The target is a Rieske (2Fe-2S) protein from Deferribacterales. The site is a patch of loops and short strand segments, with many charged side chains around a few hydrophobic ones.

Target sequence: MTEQKNISRRGFLGRLAGLAASAFSLWFIYRFLTPESSGGEILIQAQEADVPEGGAVIFPDKNTAVMRMDGEITAMSLVCTHLGCTIALDGDRFACPCHGSIFALDGTVVQGPAERRLDTYRTEIRDGQITVYRQVNA

Starting antibody Fv: VH: QITLKESGPTLVKPTQTLTLTCTVSGFSRTSYRDNWIRQPPGKALEWLGVIWNSGDKRYNAAFMSRLTITKDNSKNQVVLTMNNMDPVDTATYYCARFGIGGRLSRKQYWGQGTLVTVSS VL: DIQMTQSPSSLSASVGDRVTITCKASQDVDYFLAWYQQKPGKAPKLLIYDATRRATGVPDRFSGSGYGTDFTFTISSLQPEDIATYFCQQDYYPQLTFGQGTKLEIK

Predicted structure:
Amino acid sequence: MTEQKNISRRGFLGRLAGLAASAFSLWFIYRFLTPESSGGEILIQAQEADVPEGGAVIFPDKNTAVMRMDGEITAMSLVCTHLGCTIALDGDRFACPCHGSIFALDGTVVQGPAERRLDTYRTEIRDGQITVYRQVNA
Amino acid sequence: QITLKESGPTLVKPTQTLTLTCTVSGFSRTSYRDNWIRQPPGKALEWLGVIWNSGDKRYNAAFMSRLTITKDNSKNQVVLTMNNMDPVDTATYYCARFGIGGRLSRKQYWGQGTLVTVSS
Amino acid sequence: DIQMTQSPSSLSASVGDRVTITCKASQDVDYFLAWYQQKPGKAPKLLIYDATRRATGVPDRFSGSGYGTDFTFTISSLQPEDIATYFCQQDYYPQLTFGQGTKLEIK
Repeated sequence: MTEQKNISRRGFLGRLAGLAASAFSLWFIYRFLTPESSGGEILIQAQEADVPEGGAVIFPDKNTAVMRMDGEITAMSLVCTHLGCTIALDGDRFACPCHGSIFALDGTVVQGPAERRLDTYRTEIRDGQITVYRQVNA
Repeated sequence: QITLKESGPTLVKPTQTLTLTCTVSGFSRTSYRDNWIRQPPGKALEWLGVIWNSGDKRYNAAFMSRLTITKDNSKNQVVLTMNNMDPVDTATYYCARFGIGGRLSRKQYWGQGTLVTVSS
Repeated sequence: DIQMTQSPSSLSASVGDRVTITCKASQDVDYFLAWYQQKPGKAPKLLIYDATRRATGVPDRFSGSGYGTDFTFTISSLQPEDIATYFCQQDYYPQLTFGQGTKLEIK
């Protein structure tokens, strides 16, 4: 009788301590092994030499174009700002196949139904390497 | 080096059509968009419309019924045509080339502007 | 239409003062906000693009901050040559719109 009650209270406190330790361990695993996902981590790494002046390199798996215009590297989303279709380079502009939106190479809307510019991503250049961050420019 | 200059009449009568020509000197290495922007005396800048180097155009909805923007690449000119002028259209008219640049710079080239007075 | 509202409409300050001008967009314009300087009889000159970036050749005393709808332009130490009207402008939506301007005078 008394031993059972003592074991039950000790077991309850032990279960709480075990749950806290497990939660801390899972939190540590998430912190240590989980990449930063909320818009701040590396989206693309590319070689600066692979992006010619006036040209673009398309990363279809990231819906992103990396472009060089007037010597400057820009990373631009290929997600149409109307309803999220993937847009494609069509000569010197981007065209959305879904509803006919057209964007200039700087992301400005030439023709609706899209009503706002394409998103751009933060980029850095270091030692000839372009790093594009998932973080939308802040 | 790129320079822009607006040319055309400085005095227009009500109901007449205004035609302004923006002559661009120099060479653009990249894509650009050429804007027409006006400023009534003592008032804010007012965007009229744009033409890209591709020939695509867009107009301010408030003016689109009486605006036309065209370009002549052989003469390096951008032309504004505005029908049915009214005294409220009295303003300094600017052409401006906005280069499509990267994040570190956006090159802009503005003409000196031309004052257009609309009066009887 | 996106309305760009500047405050104050006019301002007097002494050389060396910190000057702050605000711009509020009626809708979210992300970071696509520019600041211009215009001197009497001259075309506007781009000072700040993408809310925070100085255009080429613009002195360090000029800066911009903000995101979304609320933006700030600052001159850290006012100089005599900074007498001008200052405008904000959004380039997020295709129809560009400008603020009504802040006239800056030096006392």

Every structure and binding call here comes from prediction, and none from measurement. Numbering is sequential along each chain. Each step edits the incumbent, the best design so far.

## Step 1: light 92 and 94

The edits are light Tyr92→Asp and Pro94→Arg, in CDR-L3. Light Tyr92 lies against target Arg116, hydrogen-bonds to it, and pairs backbones with target Arg117. Light Pro94 rests on target Val109.

The way I see it, the pair is a large predicted loss for binding. No reliable pose emerges. Losing the tyrosine's contacts is a plausible cause, but the edits cannot be separated.

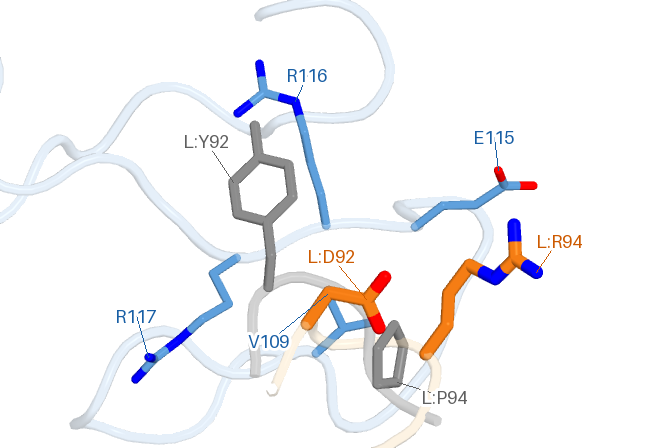
Light Tyr92→Asp and Pro94→Arg overlaid on the incumbent's pose near target Val109, Glu115, Arg116 and Arg117, with old side chains gray, new ones orange and target residues blue. These views use one predicted model apiece and draw its polar contacts as dashes; the discussion ignores those that don't recur across predictions.

## Step 2: heavy 102 and 103

Heavy Gly102→Lys and Arg103→Asn change CDR-H3. The glycine grazes target Met69 and Thr74, while the arginine brushes target Glu72, Thr74, Arg122 and Asn137.

The computed effect on binding is strongly detrimental. The variant cannot be placed with confidence, and such faint original contacts don't explain the drop. The loop may need glycine's flexibility or small size.

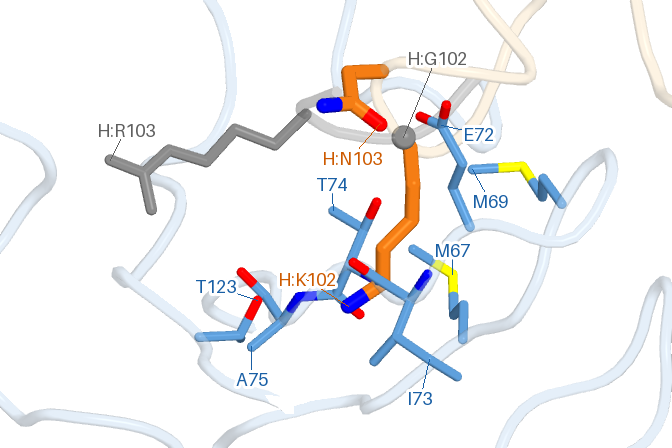
Heavy Gly102→Lys and Arg103→Asn overlaid on the incumbent's pose near target Met69, Glu72 and Thr74.

## Step 3: heavy 33

Heavy Arg33→Glu reverses a CDR-H1 charge. The arginine forms a salt bridge with target Asp106 but also sits near the like-charged target Arg117.

The Glu33 variant is predicted to bind the target worse. Its pose is uncertain, but I suspect that facing Asp106 with another acid costs more than relieving the repulsion gains.

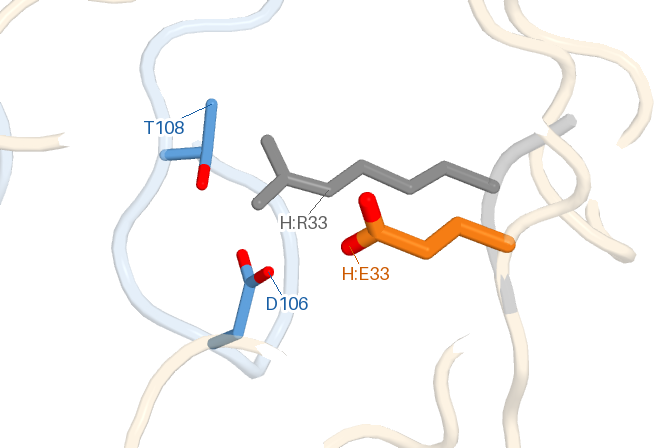
Heavy Arg33→Glu beside target Asp106 and Thr108.

## Step 4: heavy 102 and light 93

Heavy Gly102→Asp comes with light Tyr93→Asp. The glycine skims target Met69 and Thr74, and the tyrosine leans on target Glu115 and Arg116.

With both in place, the model suggests far worse binding. It offers no dependable pose. Either new acid could be repelled, by target Glu72 or Glu115 respectively, and an aromatic contact is removed too.

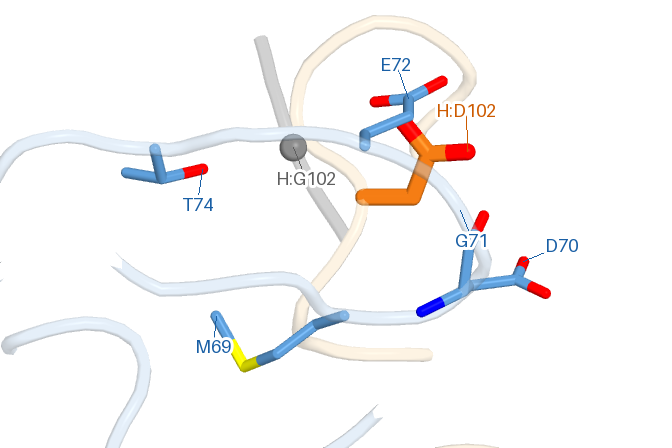
Heavy Gly102→Asp overlaid on the incumbent's pose near target Met69, Asp70, Glu72 and Thr74.

## Step 5: heavy 33

Heavy Arg33→Leu puts a neutral, hydrophobic side chain in place of target Asp106's salt-bridge partner.

The predicted call on this edit: far worse. Again the pose is unresolved. Since both glutamate and leucine fall short, the likely lesson is that arginine's reach and charge outweigh its closeness to target Arg117.

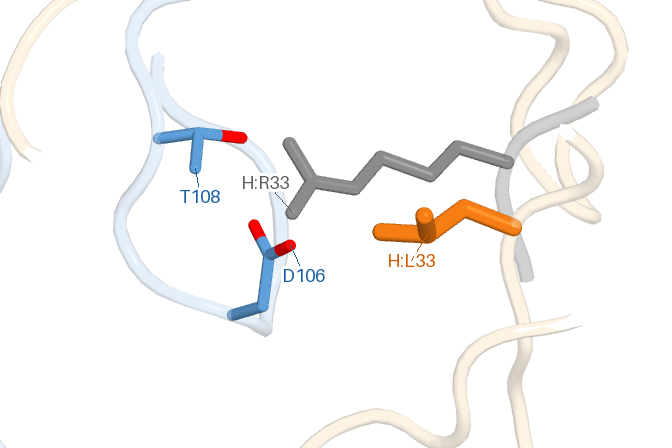
Heavy Arg33→Leu beside target Asp106 and Thr108.

## Step 6: light 32

Light Phe32→Tyr adds a hydroxyl to a CDR-L1 ring that lies against target Arg117.

As I read it, this is a predicted gain for binding, and the variant becomes the incumbent. The ring keeps its Arg117 contact, while heavy Arg33's bridge to target Asp106 drops out of this model. Those contacts don't explain the gain, though a hydroxyl may suit such polar surroundings.

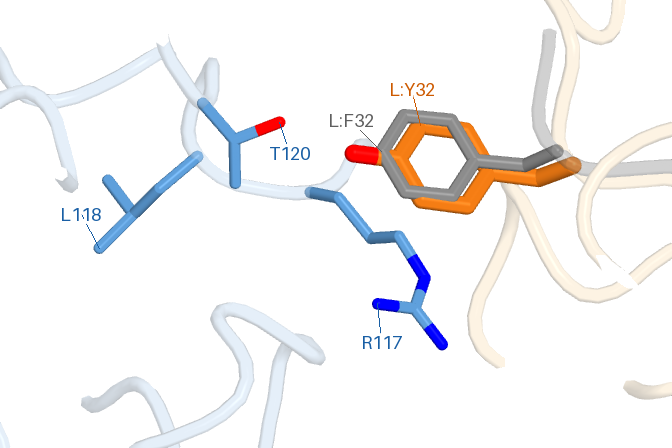
Light Phe32→Tyr beside target Arg117, Leu118 and Thr120.

## Step 7: heavy 29 and 100

The edits are heavy Arg29→Pro and Ile100→Ser. The arginine, bridged to target Asp70 in the starting design, has no stable contact in the incumbent. The isoleucine rests against target Asp106.

The modelled effect on binding is favorable, and both edits carry forward. The proline just brushes target Asp70, and the serine grazes target Met69 and Asp106. Nearby, heavy Thr30 gains backbone and side-chain hydrogen bonds to Asp70 and heavy Ser31 settles against Met69, although heavy Arg103 loses a backbone hydrogen bond to target Glu72. Proline may hold CDR-H1 in a shape that presents its neighbors well.

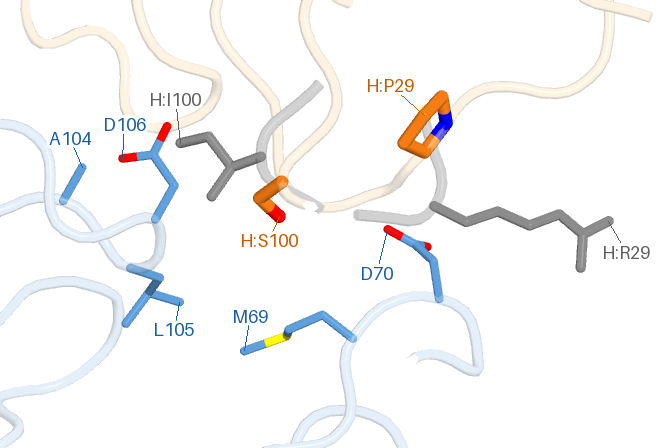
Heavy Arg29→Pro and Ile100→Ser near target Met69, Asp70 and Asp106.

## Step 8: heavy 103

Heavy Arg103→Ile replaces a side chain that now lies along target Arg122.

The Ile103 variant is expected to bind the target worse. Isoleucine finds no lasting contact, probably because a short, branched hydrophobe cannot reach this polar edge of the site.

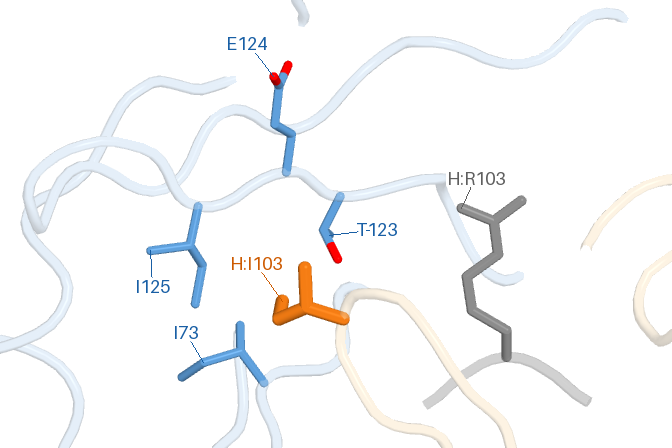
Heavy Arg103→Ile, with the incumbent overlaid on the new pose, near target Ile73, Thr123, Glu124 and Ile125.

## Step 9: heavy 100

Heavy Ser100→Ile restores the original residue where serine only skims target Met69 and Asp106.

With isoleucine back, the binder plausibly binds about the same, going by the prediction, so the incumbent keeps serine. Isoleucine sits more snugly against both residues. Heavy Arg33 gains a hydrogen bond to target Thr108, while heavy Trp52 loses its own, along with its contact with target Val109. This reversion points to heavy Pro29 as the source of step 7's gain.

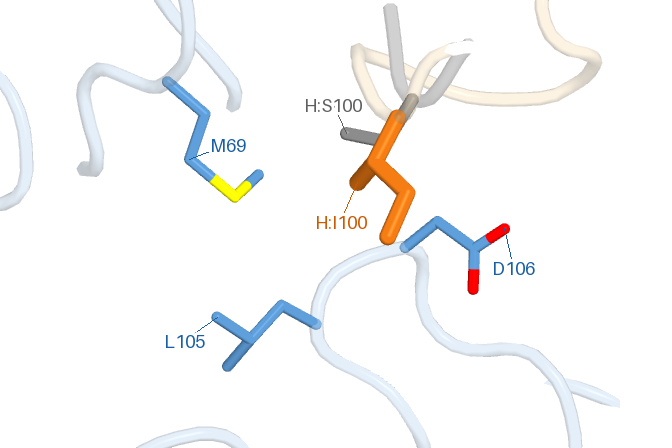
Heavy Ser100→Ile beside target Met69, Leu105 and Asp106.

## Step 10: heavy 56 and 104

Heavy Asp56→Ala is paired with heavy Leu104→Tyr. The aspartate, in CDR-H2, bridges to target Arg93 and touches target Val110. The leucine has no consistent partner.

The computed call on the pair: far worse. Alanine hardly reaches Val110, and tyrosine finds no partner either. Heavy Ser31's backbone hydrogen bond to target Asp70 and heavy Lys107's bridge to target Glu72 also disappear. The missing Arg93 bridge is my first suspect, but the tyrosine could be disturbing CDR-H3.

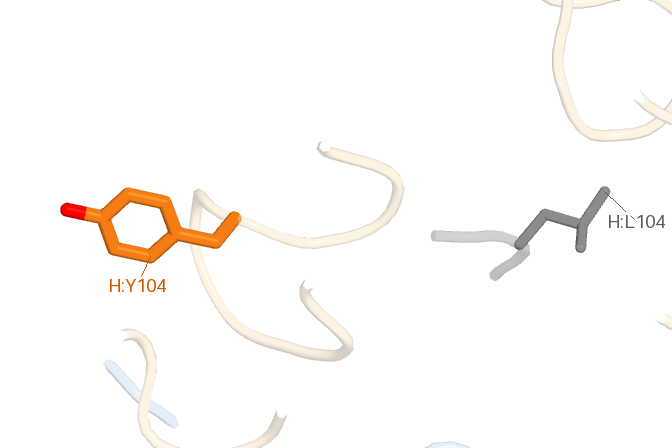
Heavy Leu104→Tyr, with the incumbent overlaid on the new pose and no target residue close enough to draw.

## Step 11: heavy 33 and light 52

This step combines heavy Arg33→Thr and light Thr52→Tyr. In the incumbent, the arginine again bridges to target Asp106, and light Thr52 brushes target Ala138.

To my eye, the combination is a predicted loss for binding. Heavy Thr33 only grazes Asp106, while light Tyr52 rests on Ala138. Heavy Trp52 trades its contacts with target Thr108 and Val109 for a hydrogen bond to Asp106, and heavy Lys107 loses target Glu72. The edits aren't separated, but the result fits the earlier cost of removing heavy Arg33.

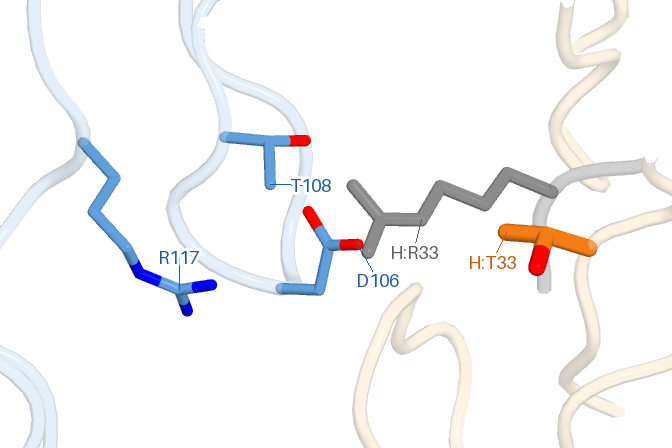
Heavy Arg33→Thr beside target Asp106, Thr108 and Arg117.

## Step 12: heavy 29

Heavy Pro29→Lys puts a positive charge where proline lightly touches target Asp70.

The predicted effect on binding is detrimental. Lysine makes no stable contact, and the heavy Thr30 and Ser31 contacts gained in step 7 vanish. Heavy Thr30 now meets target Met69 and heavy Lys107 bridges to Asp70, apparently without compensating. With arginine and lysine both trailing proline, backbone shape seems to matter more here than charge.

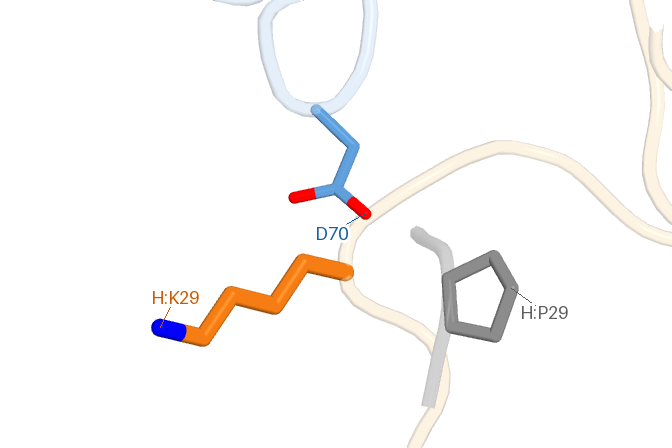
Heavy Pro29→Lys beside target Asp70.

## Step 13: heavy 103 and light 32

Heavy Arg103→Leu comes with light Tyr32→Phe. The arginine lies against target Arg122. The tyrosine contacts target Arg117 and by now hydrogen-bonds to the backbone of target Thr120.

This variant is modelled as binding the target far worse. No trustworthy pose results, but phenylalanine cannot make that hydrogen bond, and steps 6 and 8 suggest that both edits contribute.

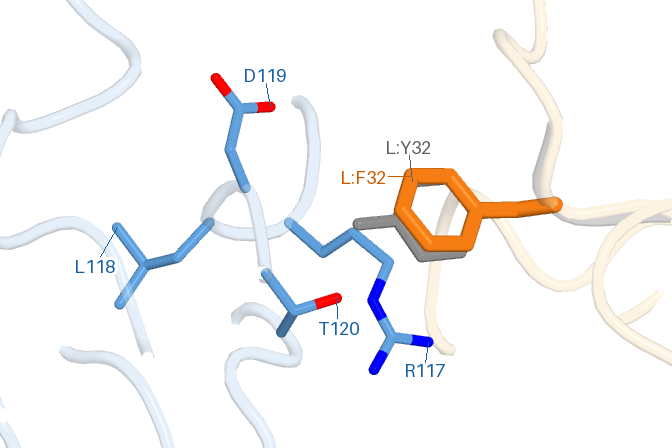
Light Tyr32→Phe overlaid on the incumbent's pose near target Arg117, Leu118, Asp119 and Thr120.

## Step 14: light 94

Light Pro94→Lys replaces a residue in only glancing contact with target Val109 and Glu115.

With lysine in place, the binder is predicted to bind better, and it becomes the incumbent. Lysine lies against both residues and adds a salt bridge and a backbone-to-backbone hydrogen bond with Glu115, while light Tyr93 gives up its Glu115 contact. The likely advantage is a complementary charge plus a backbone NH, which proline lacks.

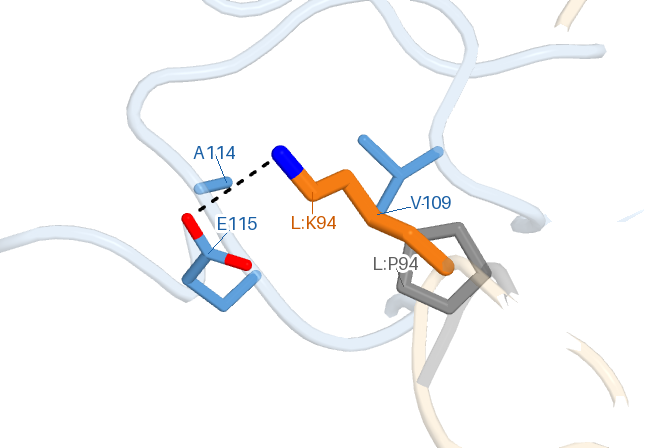
Light Pro94→Lys beside target Val109, Ala114 and Glu115.

## The resulting design

The best design overall is the step 14 variant: VH: QITLKESGPTLVKPTQTLTLTCTVSGFSPTSYRDNWIRQPPGKALEWLGVIWNSGDKRYNAAFMSRLTITKDNSKNQVVLTMNNMDPVDTATYYCARFGSGGRLSRKQYWGQGTLVTVSS VL: DIQMTQSPSSLSASVGDRVTITCKASQDVDYYLAWYQQKPGKAPKLLIYDATRRATGVPDRFSGSGYGTDFTFTISSLQPEDIATYFCQQDYYKQLTFGQGTKLEIK

It carries heavy Arg29→Pro and Ile100→Ser with light Phe32→Tyr and Pro94→Lys. It is predicted to bind far better than the start, with moderate confidence in the modelled interface.

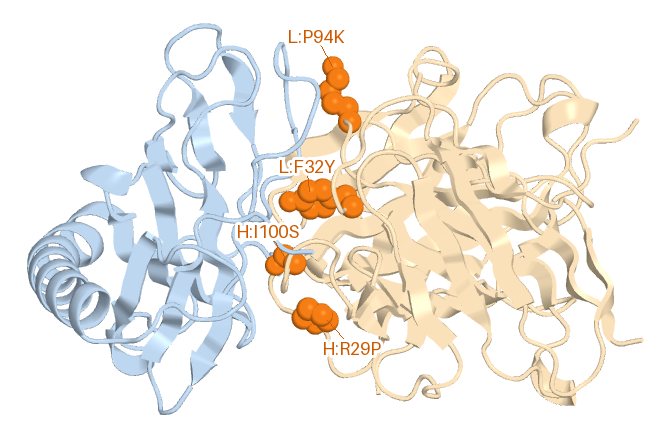
The final complex, with the target pale blue, the binder pale orange and side chains that differ from the start as orange spheres.

The predictions favor matched charges: heavy Arg33 opposite target Asp106, light Lys94 opposite target Glu115, and probably heavy Asp56 opposite target Arg93. They also favor tyrosines at light 32, 92 and 93 along target Arg116 and Arg117, though only light 32 is tested alone. Proline at heavy 29 appears to position its neighbors against target Met69 and Asp70, while heavy 100 accepts serine or isoleucine.

Other modelled contacts go untested. Heavy Trp52 covers target Ala104, Val109 and Val110, light Asp91 bridges to target Arg117, and heavy Arg106 and Lys107 bridge to target Glu72.

The predictions argue against replacing heavy Arg33, putting an aliphatic residue at heavy 103, or placing a long basic one at heavy 29. On the weaker evidence of paired edits, they also disfavor charges at heavy 102 and aspartate at light 92 or 93.